A tyrosine on a helix of nitrogen utilization protein B, from an unclassified Candidatus Pelagibacter, marked the site addressed by a 120-residue nanobody. The structures and binding effects described here were all computed, and none was measured.

Target sequence: MYEQIRLIIVQKIYEKITSSNKDIKFKKHPYIRYIKKIFYAYFEREIDLEKILKKHLDNTKINFNNIDLLLKIILKASIYELCYVKKTPSKVVIDEYLNVTARFYDTNQKKLVNAILDSVYKSQ

Starting nanobody: EVQLVESGGGLVQPGGSLRLSCTTSTSNFRFYTMGWYRQAPGKQRELVASIMGEGLTKYADSMKGRFTISRDNARNTVFLEMNNLTTEDTAVYYCNAERKGVVRPSANYWGQGTQVTVSS

Here is the predicted structure of the unmutated complex.
Amino acid sequence: MYEQIRLIIVQKIYEKITSSNKDIKFKKHPYIRYIKKIFYAYFEREIDLEKILKKHLDNTKINFNNIDLLLKIILKASIYELCYVKKTPSKVVIDEYLNVTARFYDTNQKKLVNAILDSVYKSQ
Amino acid sequence: EVQLVESGGGLVQPGGSLRLSCTTSTSNFRFYTMGWYRQAPGKQRELVASIMGEGLTKYADSMKGRFTISRDNARNTVFLEMNNLTTEDTAVYYCNAERKGVVRPSANYWGQGTQVTVSS
């Protein structure tokens, strides 16, 4: 059984950032081309993704610098798919990343992710 | 409140191996990032490795390839397998449990430490 693609994407981005080993390997997967597309696009557009994230955080009391690395990755990867890919319905993208968030975080972080992604979606 | 109980430290010869364990008392273990830190005499405490609930790991550059962190969520336990030890690995090793807060304050707990001594 194959892992959820957005979980794989988020985990590989985390591995790349936290590892001094640059040899990132991807397991065989039916959607491997899409996984790699999002993985590489994340790093190519990270500055723009952070600007979008910070813009939508300004409407909250939450400081960007207080958000841990993995939660930042989830937010930026989901923002990329919402803003640049647009092939998958936005509400499906949001639900998928909320499921990824729930694998690592409790309800408070999930509510934050939902609020930010809803704000990004509505700004489209 | 999270209680952390470390074990597995001791005296070992250069080139030897040790496995450290840390068991926690929390029912929410999977939400904690577990870590091993060490402090040699006269030095600052430094990260050795950390592991998130789904198994995502981070290693200090100097430890990669020799040390392996793992966790058993069913037993609320984190492990550090240390191989090819040298005298430079002599330190007190501390277990850490951290749960980052975004809306709520972060939670951060430390064990009392276990001594690892690498000596001929």

Residues were numbered sequentially along each chain. In the starting model, CDR2 residues M52 and L56 lay against target Y14 and L70, and CDR3 residue V102 met target I62, Q109 and L112. Binder E54 and R99 formed salt bridges with target R103 and D106, respectively. Each step altered the template, the best design up to that point.

In step 1, predicted affinity for the R30→L + R99→F variant went down. R30, in CDR1, had only grazed target R103, whereas R99 had paired with target D106. The variant could not be placed reliably on the target. Phenylalanine cannot form that salt bridge, a plausible cost, although the two substitutions were not separated.

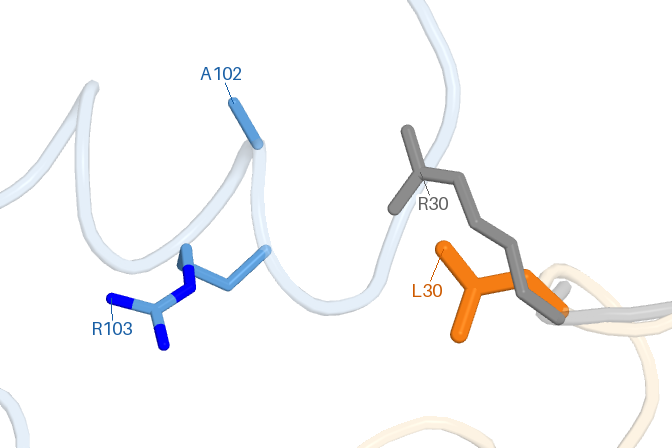
R30→L near target A102 and R103, overlaid on the template's pose, with the old side chain gray, the new one orange and target residues blue. These views use one predicted model apiece and draw its polar contacts as dashes; some don't hold up in repeat predictions, and the text doesn't count them.

In step 2, L56→E was predicted to impair binding. The leucine had rested against target Q11, Y14, L70 and F104, and the variant had no dependable binding geometry. Burying a carboxylate on this largely nonpolar surface would likely cost more in lost hydration than it returned.

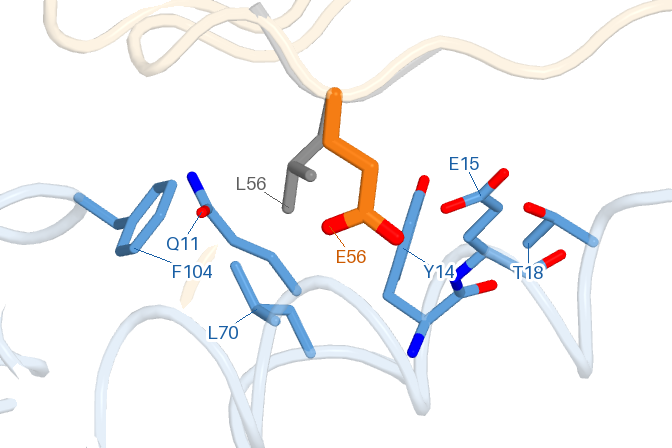
L56→E overlaid on the template's pose, with target Q11, Y14, E15, T18, L70 and F104.

At step 3, G101→P seemed to hurt predicted binding. This CDR3 glycine had made only glancing contact with target N66, so contacts did not explain why the variant's placement became uncertain. Proline may have excluded a backbone conformation that the loop needed.

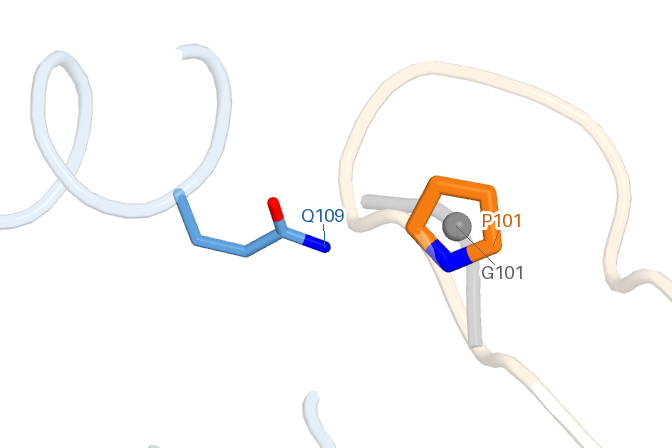
G101→P beside target Q109.

Relative to the template, M52→I + K58→R (step 4) was predicted to bind better. I52 kept methionine's contacts with target Y14 and L70 and added F104, while R58 lay against target T18 as lysine had. Binder E54 stopped packing against target R103 and F104 but kept its salt bridge. A rigid, branched side chain may have suited the aromatic patch, though neither substitution could be credited alone. Both entered the template.

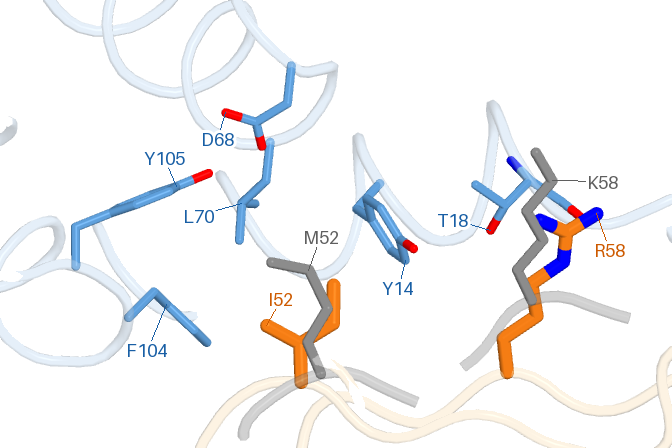
M52→I + K58→R with target Y14, T18, D68, L70, F104 and Y105.

With L56→V + V102→P in step 5, the binder was predicted to hold the target far more loosely, and no convincing complex emerged. The shorter valine may have underfilled the space beside target Y14, L70 and F104. Proline, replacing a valine that had touched target I62, Q109 and L112, would also have constrained CDR3 and removed a backbone hydrogen-bond donor.

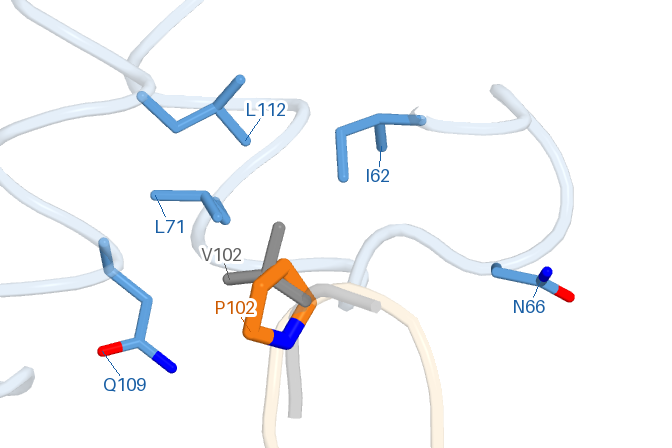
V102→P with target I62, N66, L71, Q109 and L112.

For step 6, K100→S + V102→I, the direction of predicted binding was sharply upward. K100 had leaned on target D68 and hydrogen-bonded to target Q109 through its backbone. S100 instead hydrogen-bonded to D68, and the backbone bond to Q109 passed to I102. The isoleucine kept target I62, left L112 and reached N66, I67 and L71. Binder V103 now covered target Q109 and L112, and binder R104 formed a salt bridge with target D106. A small polar residue and a larger aliphatic one apparently reseated CDR3 together, and both were retained.

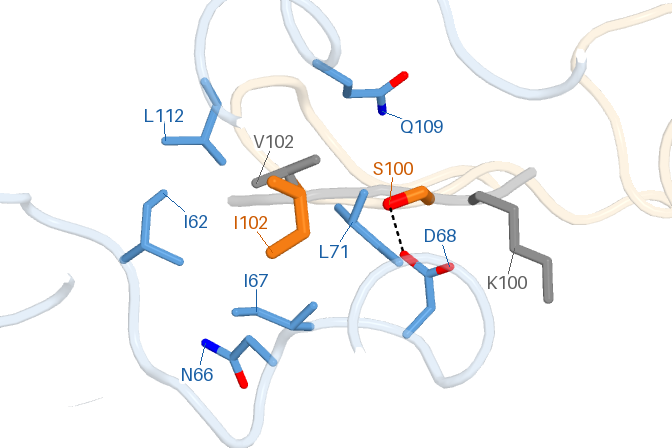
K100→S + V102→I with target I62, N66, I67, D68, L71, Q109 and L112.

In step 7, predicted affinity for the E54→L + S100→K variant fell steeply, leaving no trustworthy model of the complex. Leucine could not preserve the salt bridge to target R103, and lysine displaced the serine bonded to target D68. Although its charge complements aspartate, lysine may have been too long for the reseated loop. Either substitution could have been responsible.

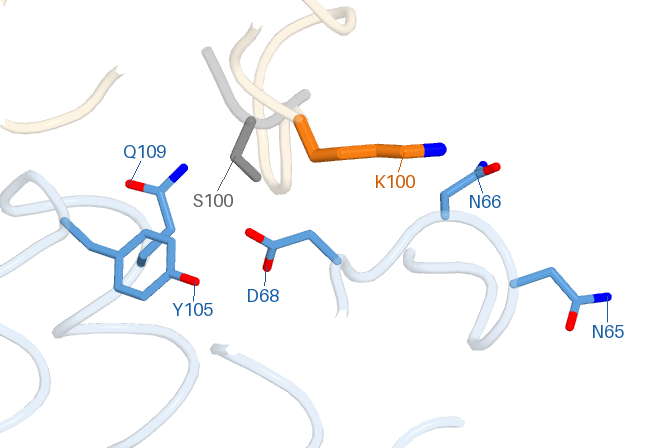
S100→K with target N65, N66, D68, Y105 and Q109.

In step 8, I102→V + R104→E weakened computed binding. Valine touched target I62 and I67 but lost N66, L71 and the backbone bond to Q109, a residue that binder V103 also left. E104 exchanged the salt bridge with target D106 for a hydrogen bond to target N108. Both reduced packing and a negative charge near D106 could have contributed.

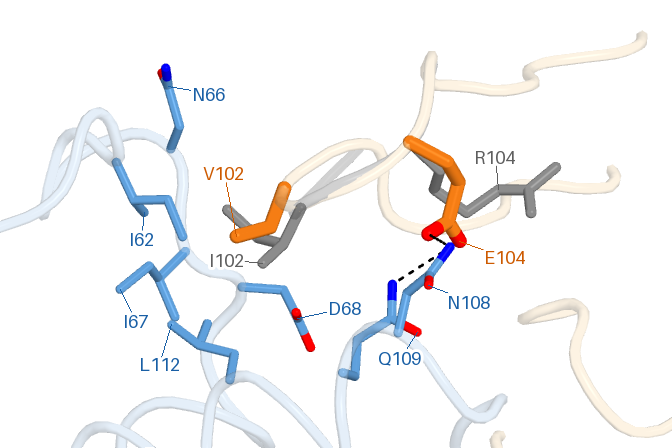
I102→V + R104→E with target I62, N66, I67, D68, N108, Q109 and L112.

At step 9, R58→K + S100→Q seemed to hurt predicted binding badly. Lysine still met target T18. Glutamine behaved like the original K100, resting on target D68 without serine's hydrogen bond and bonding to target Q109 through its backbone. Binder I102 shifted from target N66 and I67 toward L112, and the salt bridge from binder E54 to target R103 disappeared. This suggested that a long side chain at position 100 undid the CDR3 arrangement, though K58 may have shared the cost.

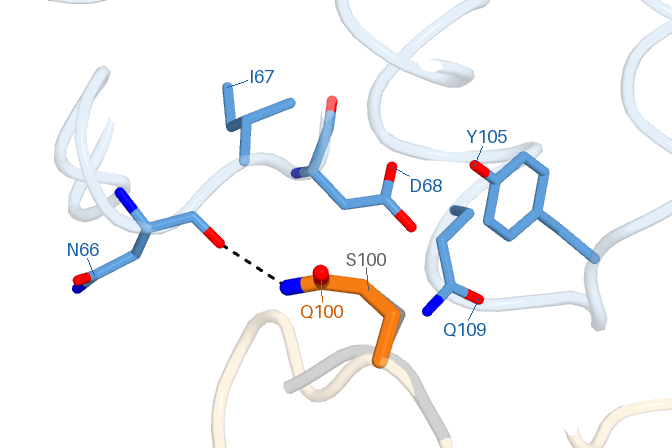
S100→Q with target N66, I67, D68, Y105 and Q109.

Compared with the template, I52→K + R58→K (step 10) was predicted to bind far worse, and its position on the target was unresolved. R58 had contacted target T18, a contact lysine had made before. The likelier problem was a charge where I52 had fitted against target Y14, L70 and F104.

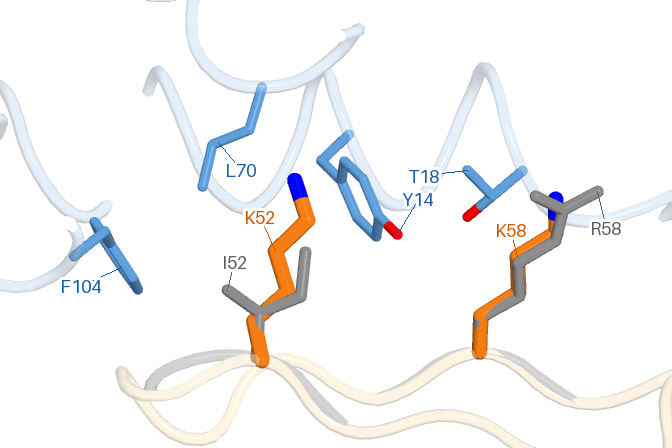
I52→K + R58→K overlaid on the template's pose, with target Y14, T18, L70 and F104.

Given E54→L + R58→D in step 11, the binder was expected to hold the target much more weakly. The model settled on no clear arrangement. Leucine removed the charge paired with target R103, and aspartate may have been too short to reach target T18, but their effects could not be distinguished.

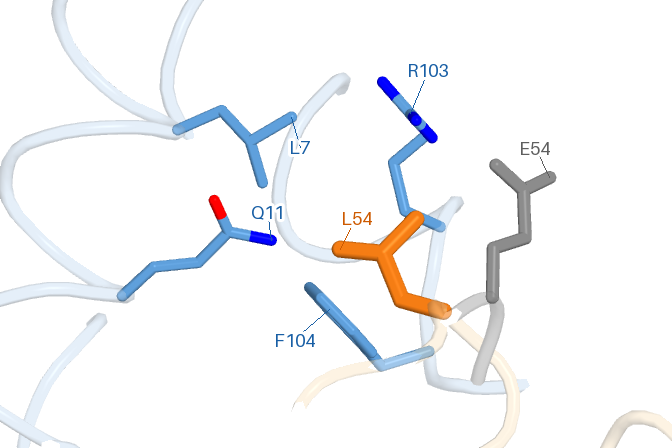
E54→L overlaid on the template's pose, with target L7, Q11, R103 and F104.

For step 12, I52→R, predicted binding moved sharply downward, with no reliable placement. This single substitution put a long, charged side chain against target Y14, L70 and F104. Together with the lysine variant, it suggested that the patch needed a nonpolar partner.

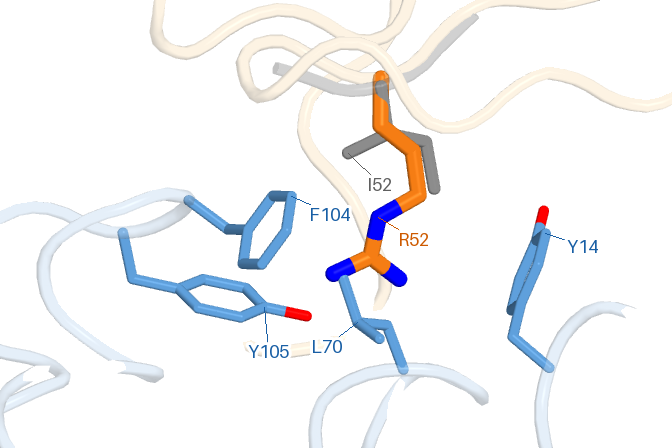
I52→R overlaid on the template's pose, with target Y14, L70, F104 and Y105.

In step 13, predicted affinity for the R30→M variant dropped markedly, and the modelled complex became uncertain. R30 had merely brushed target A102 and R103, so its contacts did not account for the loss. Since the leucine variant had also fared poorly, arginine's polar end may have mattered here.

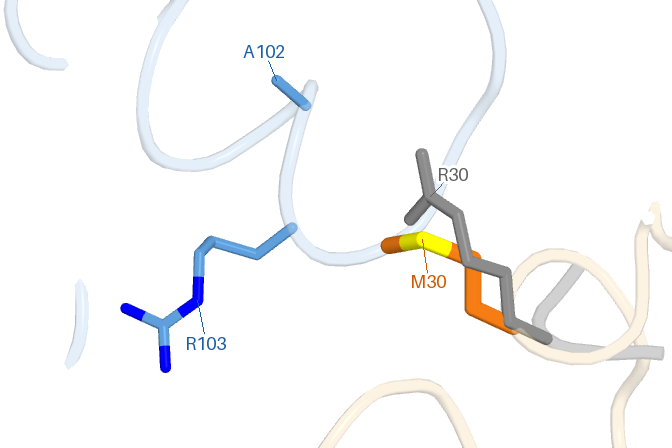
R30→M beside target A102 and R103.

In step 14, R58→K + I102→V was predicted to impair binding severely. The contact with target T18 persisted, but valine touched only target I62 and L112, giving up N66, I67, L71 and the backbone bond to Q109. As in step 8, the shorter side chain appeared to seat CDR3 less well, although neither step tested valine alone.

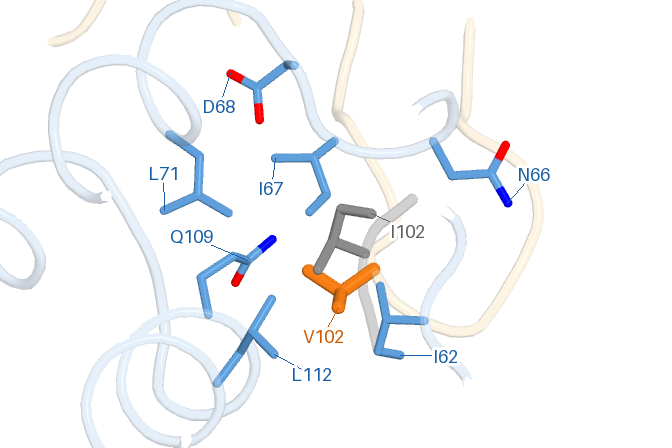
I102→V with target I62, N66, I67, D68, L71, Q109 and L112.

At step 15, G55→I seemed to help predicted binding. The CDR2 glycine had made no lasting target contact, whereas isoleucine packed against target L7 and hydrogen-bonded to target Q11 through its backbone. Binder R30 gained a hydrogen bond to the backbone of target A102. Binder I102 left target I62, and the salt bridge between binder E54 and target R103 was lost, so that bridge was evidently dispensable here. Extending the nonpolar contact probably outweighed these losses, and the substitution was kept.

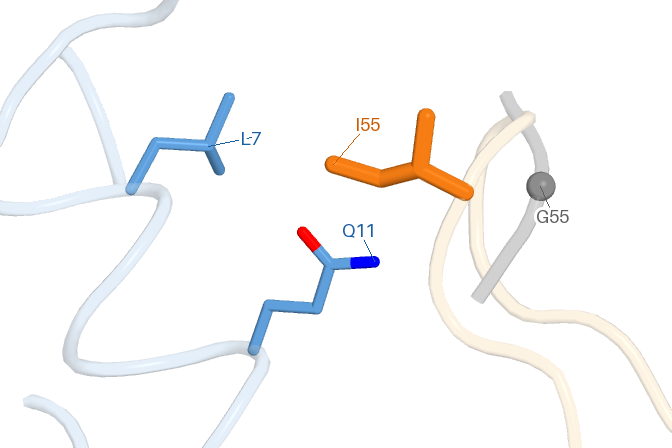
G55→I with target L7 and Q11.

The best design overall carried M52→I + G55→I + K58→R + K100→S + V102→I. Its interface was modelled with confidence, and its predicted binding far exceeded that of the starting nanobody.

Final nanobody: EVQLVESGGGLVQPGGSLRLSCTTSTSNFRFYTMGWYRQAPGKQRELVASIIGEILTRYADSMKGRFTISRDNARNTVFLEMNNLTTEDTAVYYCNAERSGIVRPSANYWGQGTQVTVSS

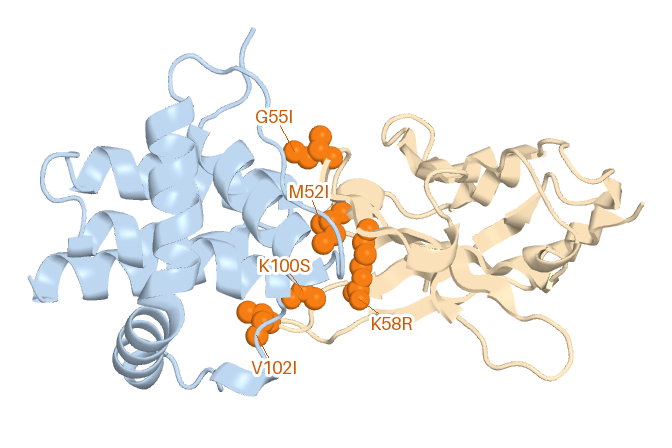
The final complex, with the target pale blue, the binder pale orange and side chains that differ from the start as orange spheres.

The predictions favored aliphatic CDR2 side chains, I52, I55 and L56, over the surface formed by target L7, Q11, Y14, L70 and F104. In CDR3 they favored a small hydrogen-bonding residue at position 100 for target D68, a flexible G101, and isoleucine at 102 for target N66, I67 and L71, with V103 covering target N108, Q109 and L112. Around these, binder F31 met target F104, Y105 and D106, while R30, R58, D61 and R99 engaged target A102, T18, S20 and D106, respectively. Single substitutions argued against charge at binder positions 52 and 56, proline at 101 and methionine at 30. Paired substitutions argued, less directly, against long side chains at 100, valine or proline at 102, and replacing arginine at 58, 99 or 104.